The target is a phosphopantetheine-binding protein from Actinomycetes.

Target sequence: MWPETFEQLLREVLPRLPADAALHAESNLYDLGLESLGAVAVMTKVEDLFGVELDPRLDDPQLFSTAGYLWKTVRELGSDRSF

Starting binder sequence: SLSEEERERLKKEYREKIVSLIEEYGLGKDVLMGVVKLLAEESGKEGEYEELKPKADKPEKYIRVIINYGSLDDLESVLNFLEKVAKEKLQ

Modelled complex:
Amino acid sequence: MWPETFEQLLREVLPRLPADAALHAESNLYDLGLESLGAVAVMTKVEDLFGVELDPRLDDPQLFSTAGYLWKTVRELGSDRSF
Amino acid sequence: SLSEEERERLKKEYREKIVSLIEEYGLGKDVLMGVVKLLAEESGKEGEYEELKPKADKPEKYIRVIINYGSLDDLESVLNFLEKVAKEKLQ
């Protein structure tokens, strides 16, 4: 689904996700312990790692809702070629 | 305790007040990074602040994320901090 590097980024900010539990695309990240500073950290690391800017999507209330939604957003921005 | 509807109403109110304080008083980048430091200290995550600090050429973006995705508790802490800073600028 997503690269292992993306999963490890999220696990760093999800303290309620056990190390041996799977991270599902539909799992609510806030139930897994995401908070505002964690969202900032994920944004900066995702932007650095995948070479995207999240700026156009920072008004989307669903952006950090699930791992699947965040990954879809990253892919969309990575495929949105500059002209 | 607060209903989910009341929590969302308060978050919207606090977001609006936070934005107004930043704009009205022209709060600069050092104050905005102070917000990040505040939240890191409250959560015991000072290491995250130290990682973010050198990269913070645009702390407004960090604040935008905090405002849009922060908990009610985080927004209240940020609002209280910024109100104090704004009062000090008036004195």

All structures and binding changes described here are computational predictions, not experimental observations.

## Variant 1: R64->K

The first substitution was R64->K, in the binder's fourth helix. The arginine packed against target L58, formed a salt bridge with D59 and hydrogen-bonded to the backbone of D55.

Predicted binding was essentially unchanged, so the starting design remained the running best. Lysine kept the packing and the salt bridge but lost the hydrogen bond, which suggests that a long, positive side chain was enough here.

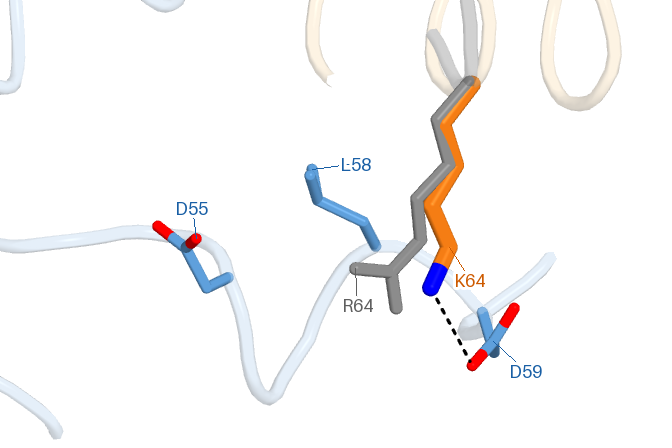
R64->K beside target D55, L58 and D59, with the old side chain in gray, the new one in orange and target residues in blue. Here and below, any dashes link polar atoms that lie close in one sampled model; the text counts only contacts that most of the models share.

## Variant 2: R64->K and Y69->F

This variant paired R64->K with Y69->F, further along the same helix. The tyrosine lay against target loop residues D60, P61, L63 and F64, and hydrogen-bonded to the backbones of L58 and D60.

The pair made no clear difference to predicted binding and was dropped. K64 behaved as before. F69 lost both hydrogen bonds but packed against L58, P61, L63 and F64, while binder L39 picked up target L37. In this largely hydrophobic patch, the ring probably mattered more than its hydroxyl.

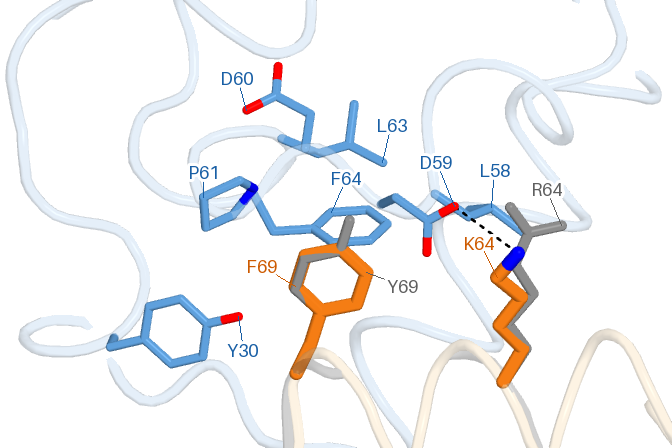
Y69->F and R64->K with target residues including L58, D59, P61, L63 and F64.

## Variant 3: Y62->F and D74->E

Binder Y62, in helix 4, packed against target V40, M43 and T44. Binder D74, in helix 5, hydrogen-bonded to target S36 and sat near the like-charged E35. The substitutions were Y62->F and D74->E.

Together they were predicted to strengthen binding, and this became the running best. F62 kept the same three partners. E74 remained near E35 and kept its bond to S36, adding packing and a backbone hydrogen bond with that serine. Elsewhere, binder L39 gained target L37 and binder L52 lost T44. Glutamate's extra reach may have helped, as may a less polar ring on a mostly nonpolar surface, but neither was tested alone.

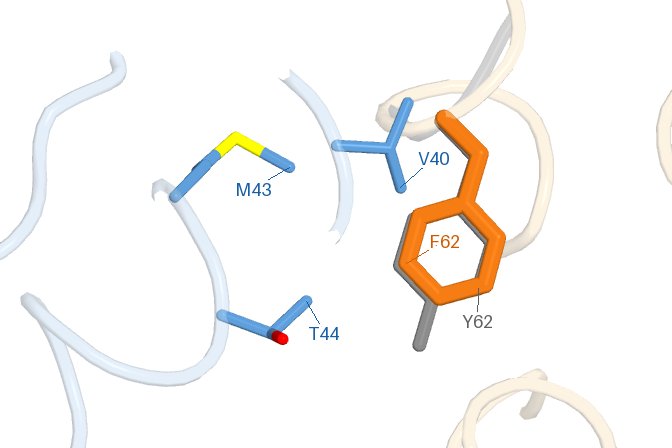
Y62->F next to target V40, M43 and T44.

## Variant 4: G47->K

G47->K placed a lysine in the binder's third helix, where the glycine had no steady contact with the target.

Binding was predicted to stay about the same, and variant 3 remained the running best. The lysine found no partner either. Binder I66 and E74 stopped packing against target S36, at no apparent cost.

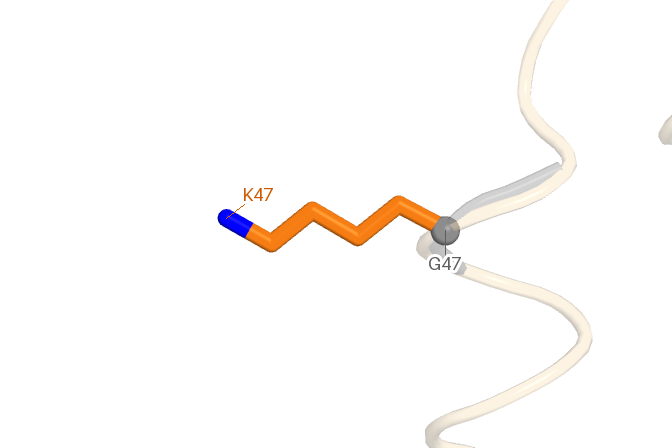
G47->K, with no target residue close enough to be drawn.

## Variant 5: K61->A and G70->L

Binder K61, in helix 4, formed salt bridges with target E47 and D55 and packed against M43, D55 and L58. G70, in the loop after that helix, only grazed target S36. This variant combined K61->A with G70->L.

Predicted binding weakened sharply, and the variant was discarded. The model could not place the binder with confidence, leaving no new contacts to interpret. Alanine cannot form salt bridges, and leucine may have strained a loop suited to glycine. Either could have been responsible.

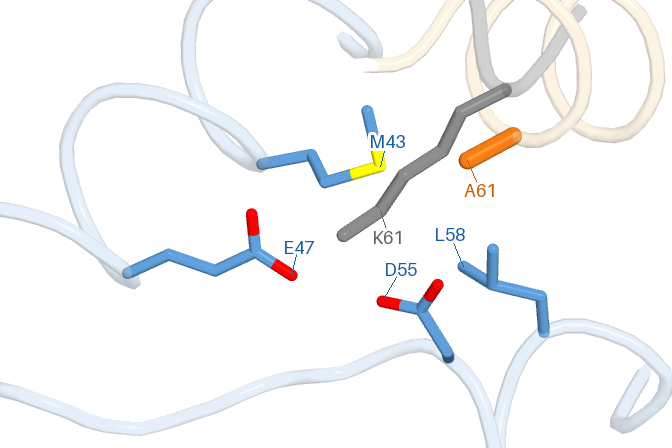
K61->A with target M43, E47, D55 and L58.

## Variant 6: E48->I

Binder E48, in helix 3, brushed target V13, L37 and G38 before the substitution E48->I.

Isoleucine was predicted to strengthen binding, making this the running best, with F62 and E74 carried along. I48 packed against target L37. The likely reason was a better chemical match: those neighbors offered no charge to complement a glutamate, whereas a branched hydrocarbon could cover the leucine.

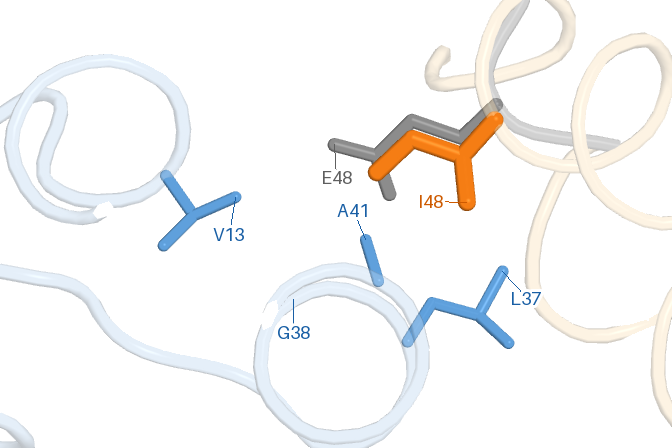
E48->I with target V13, L37, G38 and A41.

## Variant 7: L38->N

L38->N put a polar residue in the binder's second helix, replacing a leucine that made no lasting target contact.

The prediction for binding hardly moved, so variant 6 stayed ahead. The asparagine also remained out of contact. Binder K45 gained some packing against target E35, without evident benefit.

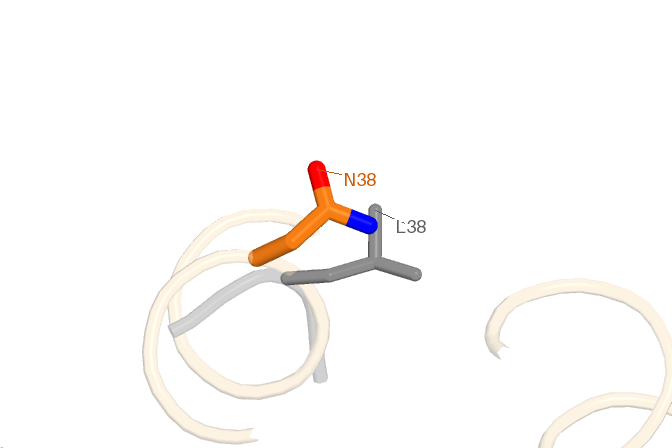
L38->N, with no target residue near enough to show.

## Variant 8: K84->R

Binder K84, in helix 5, had no steady partner on the target. K84->R preserved its positive charge.

Predicted binding held level, and the substitution was not kept. Arginine did not engage the target either, which probably explains the lack of effect.

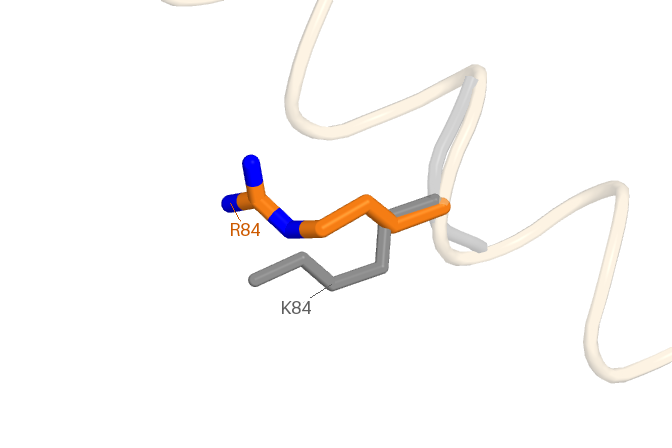
K84->R, with no target residue within drawing range.

## Variant 9: G47->K

G47->K returned, this time next door to the binder's new I48. The glycine still had no steady target contact.

Again there was no clear change in predicted binding, and the running best stood. As before, the lysine formed no stable interaction with the target.

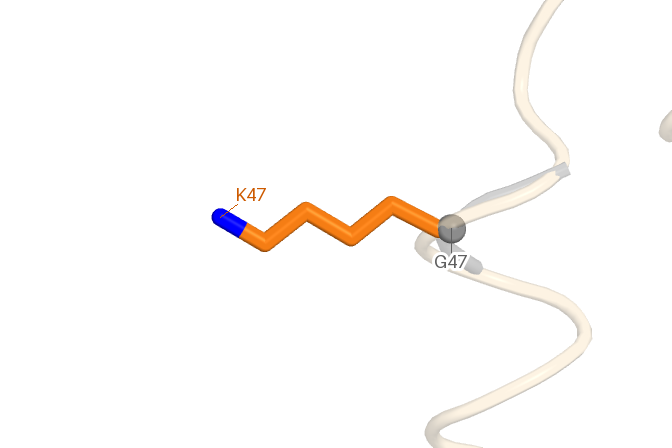
G47->K, shown without target residues because none is close enough.

## Variant 10: D30->K

D30->K reversed a charge in the binder's second helix, at an aspartate with no regular target contact.

The reversal left predicted binding about where it was and was set aside. Although the target is acidic overall, the lysine found no partner, suggesting that added positive charge does little without one nearby.

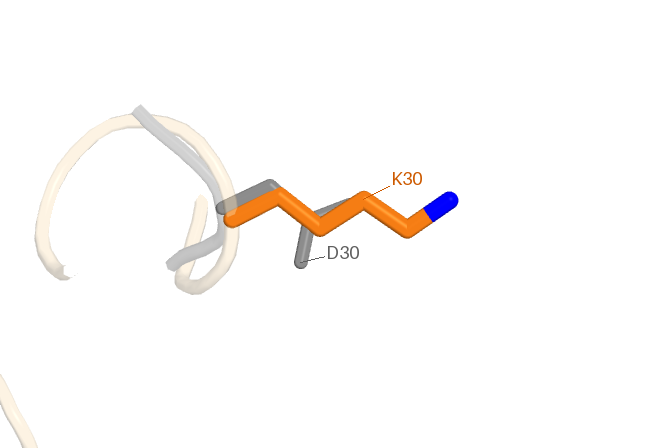
D30->K, with no target residue close enough to appear.

## Variant 11: P54->K

Binder P54 sat in the loop after helix 3, without a steady hold on the target. P54->K exchanged its rigid ring for a flexible, charged chain.

Binding was predicted to be much the same, and variant 6 remained the running best. K54 made no lasting contact, and the loop apparently tolerated losing its proline.

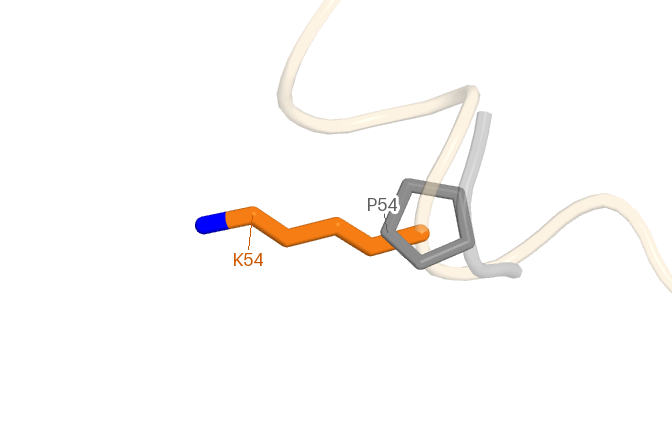
P54->K, with no nearby target residue to draw.

## Variant 12: I66->Q

In the running best, binder I66 in helix 4 lightly touched target S36, L37 and V40. The substitution was I66->Q.

This was predicted to weaken binding greatly and was rejected. Glutamine did pack against S36 and V40, but binder L39 lost target L37, and binder K45 lost its salt bridge to target E35. A polar amide may have been poorly suited to these mostly hydrophobic surroundings, or the isoleucine may have supported the binder's own helix packing.

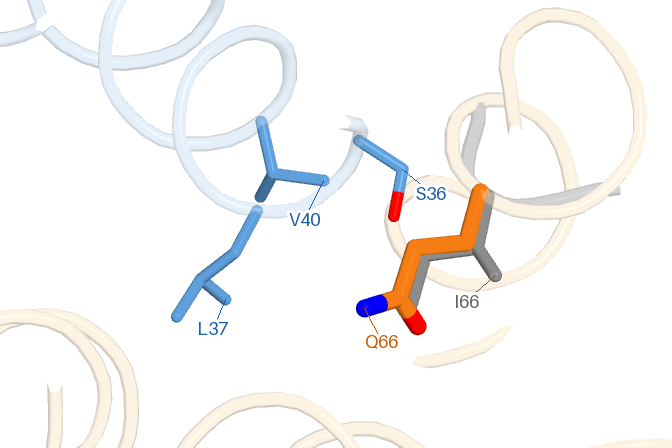
I66->Q with target S36, L37 and V40.

## Variant 13: V36->Q and K61->R

Binder V36, in helix 2, just reached target L37, while binder K61 paired with target E47 and D55 and packed against M43, D55 and L58. They were changed by V36->Q and K61->R.

A large weakening of binding was predicted, so neither was carried forward. Q36 packed against L37, and R61 kept both salt bridges but lost L58. Binder F62 shifted from target T44 to M43, binder L52 and K55 gained target A41 and T44 respectively, and the bridge from binder K45 to target E35 disappeared. A polar group beside L37 or a bulkier charged group at 61 could have disturbed the fit, but their effects could not be separated.

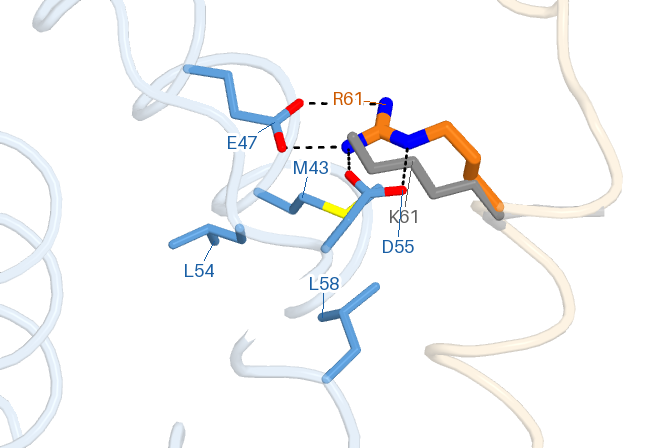
K61->R with target M43, E47, L54, D55 and L58.

## Variant 14: N68->L and G70->T

Binder N68, in helix 4, hydrogen-bonded to the backbone of target L58, and binder G70 skimmed target S36. This variant made N68->L and G70->T.

The pair was predicted to weaken binding severely and was dropped. L68 packed against target D59 but could not make the hydrogen bond, while T70 still only skimmed S36. Between them, binder Y69 lost its bond to L58 and its packing on L58 and D60. Binder F62 and I66 gained hydrophobic contacts, evidently without compensating. Both variants that replaced G70 fared badly, hinting that the loop needs glycine, though each carried another substitution.

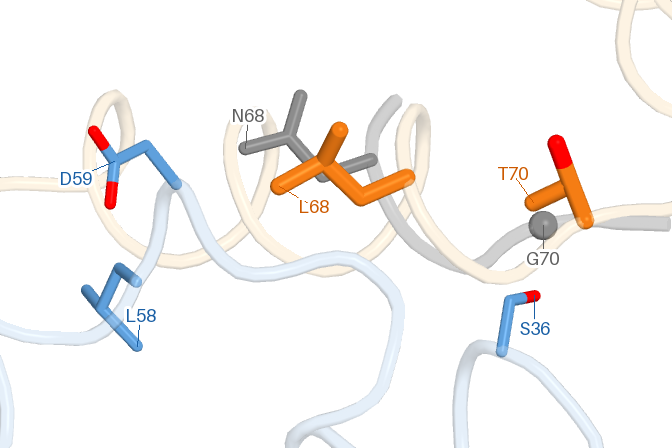
N68->L and G70->T with target S36, L58 and D59.

## Variant 15: G47->E

G47->E introduced a negative charge at the helix 3 glycine, which still lacked a steady target partner.

Predicted binding showed no real shift, and the running best was unchanged. Like lysine, glutamate stayed clear of the target, so this position appeared indifferent to charge.

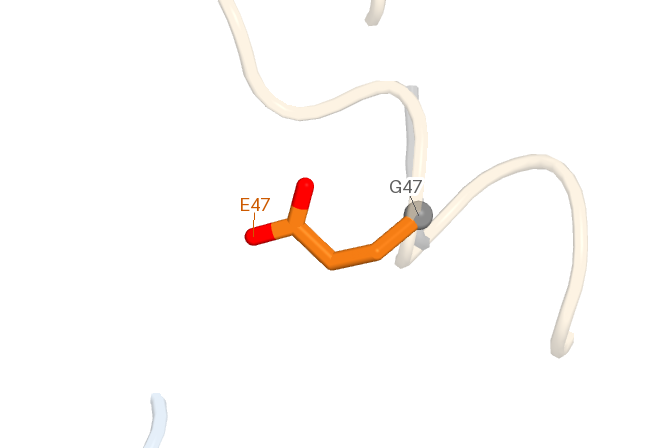
G47->E, with no target residue close enough to include.

## Variant 16: L39->M and A40->M

In the binder's second helix, L39 packed against target L37 and A40 touched it lightly. L39->M and A40->M lengthened both side chains.

The two methionines were predicted to weaken binding and were not kept. Both packed against L37, as did binder L52, and binder F62 and I66 gained target M43 and V40 respectively. However, binder K45 lost its salt bridge to target E35. The added bulk may have crowded the site, although the contacts alone did not settle the cause.

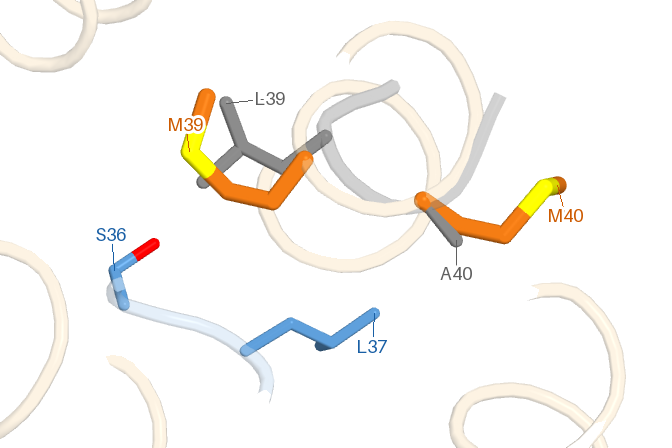
L39->M and A40->M with target S36 and L37.

## The best design

Variant 6 was the best overall. It carried E48->I, Y62->F and D74->E, was predicted to bind more strongly than the starting design, and had a confidently modelled interface.

Final binder sequence: SLSEEERERLKKEYREKIVSLIEEYGLGKDVLMGVVKLLAEESGKEGIYEELKPKADKPEKFIRVIINYGSLDELESVLNFLEKVAKEKLQ

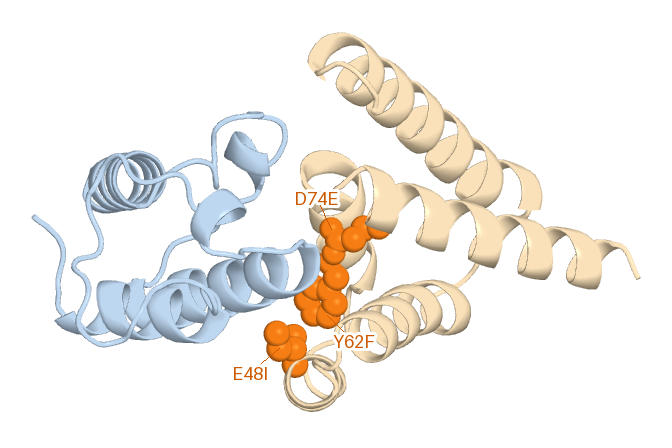
The final complex, with the target in pale blue, the binder in pale orange and side chains that differ from the start as orange spheres.

## What this target wants

The predictions favor hydrophobic cover for the target's L37, V40, M43 and L58. Binder L39 and I48 covered L37, L52 and F62 met V40, and V65 spanned A39, V40, M43 and L58. Isoleucine in place of glutamate at 48 was the only gain traced to one substitution. Position 66 favored isoleucine over glutamine despite its light contact, and an aromatic ring at 69 suited the target's P61, L63 and F64.

Around that core, the models favor well-placed polar partners: binder K61 for target E47 and D55, K55 for D48, and K45 for E35. Binder N68 bonded to the target's L58 backbone and E74 to S36, while position 64 accepted arginine or lysine.

The predictions argue against polar residues beside the hydrophobic patch and extra bulk at binder 39 and 40 together. Replacing K61, N68 or G70 also looks risky, although those were only changed in pairs. Substitutions at binder 30, 38, 47, 54 and 84, which made no steady target contact, offered no predicted gain.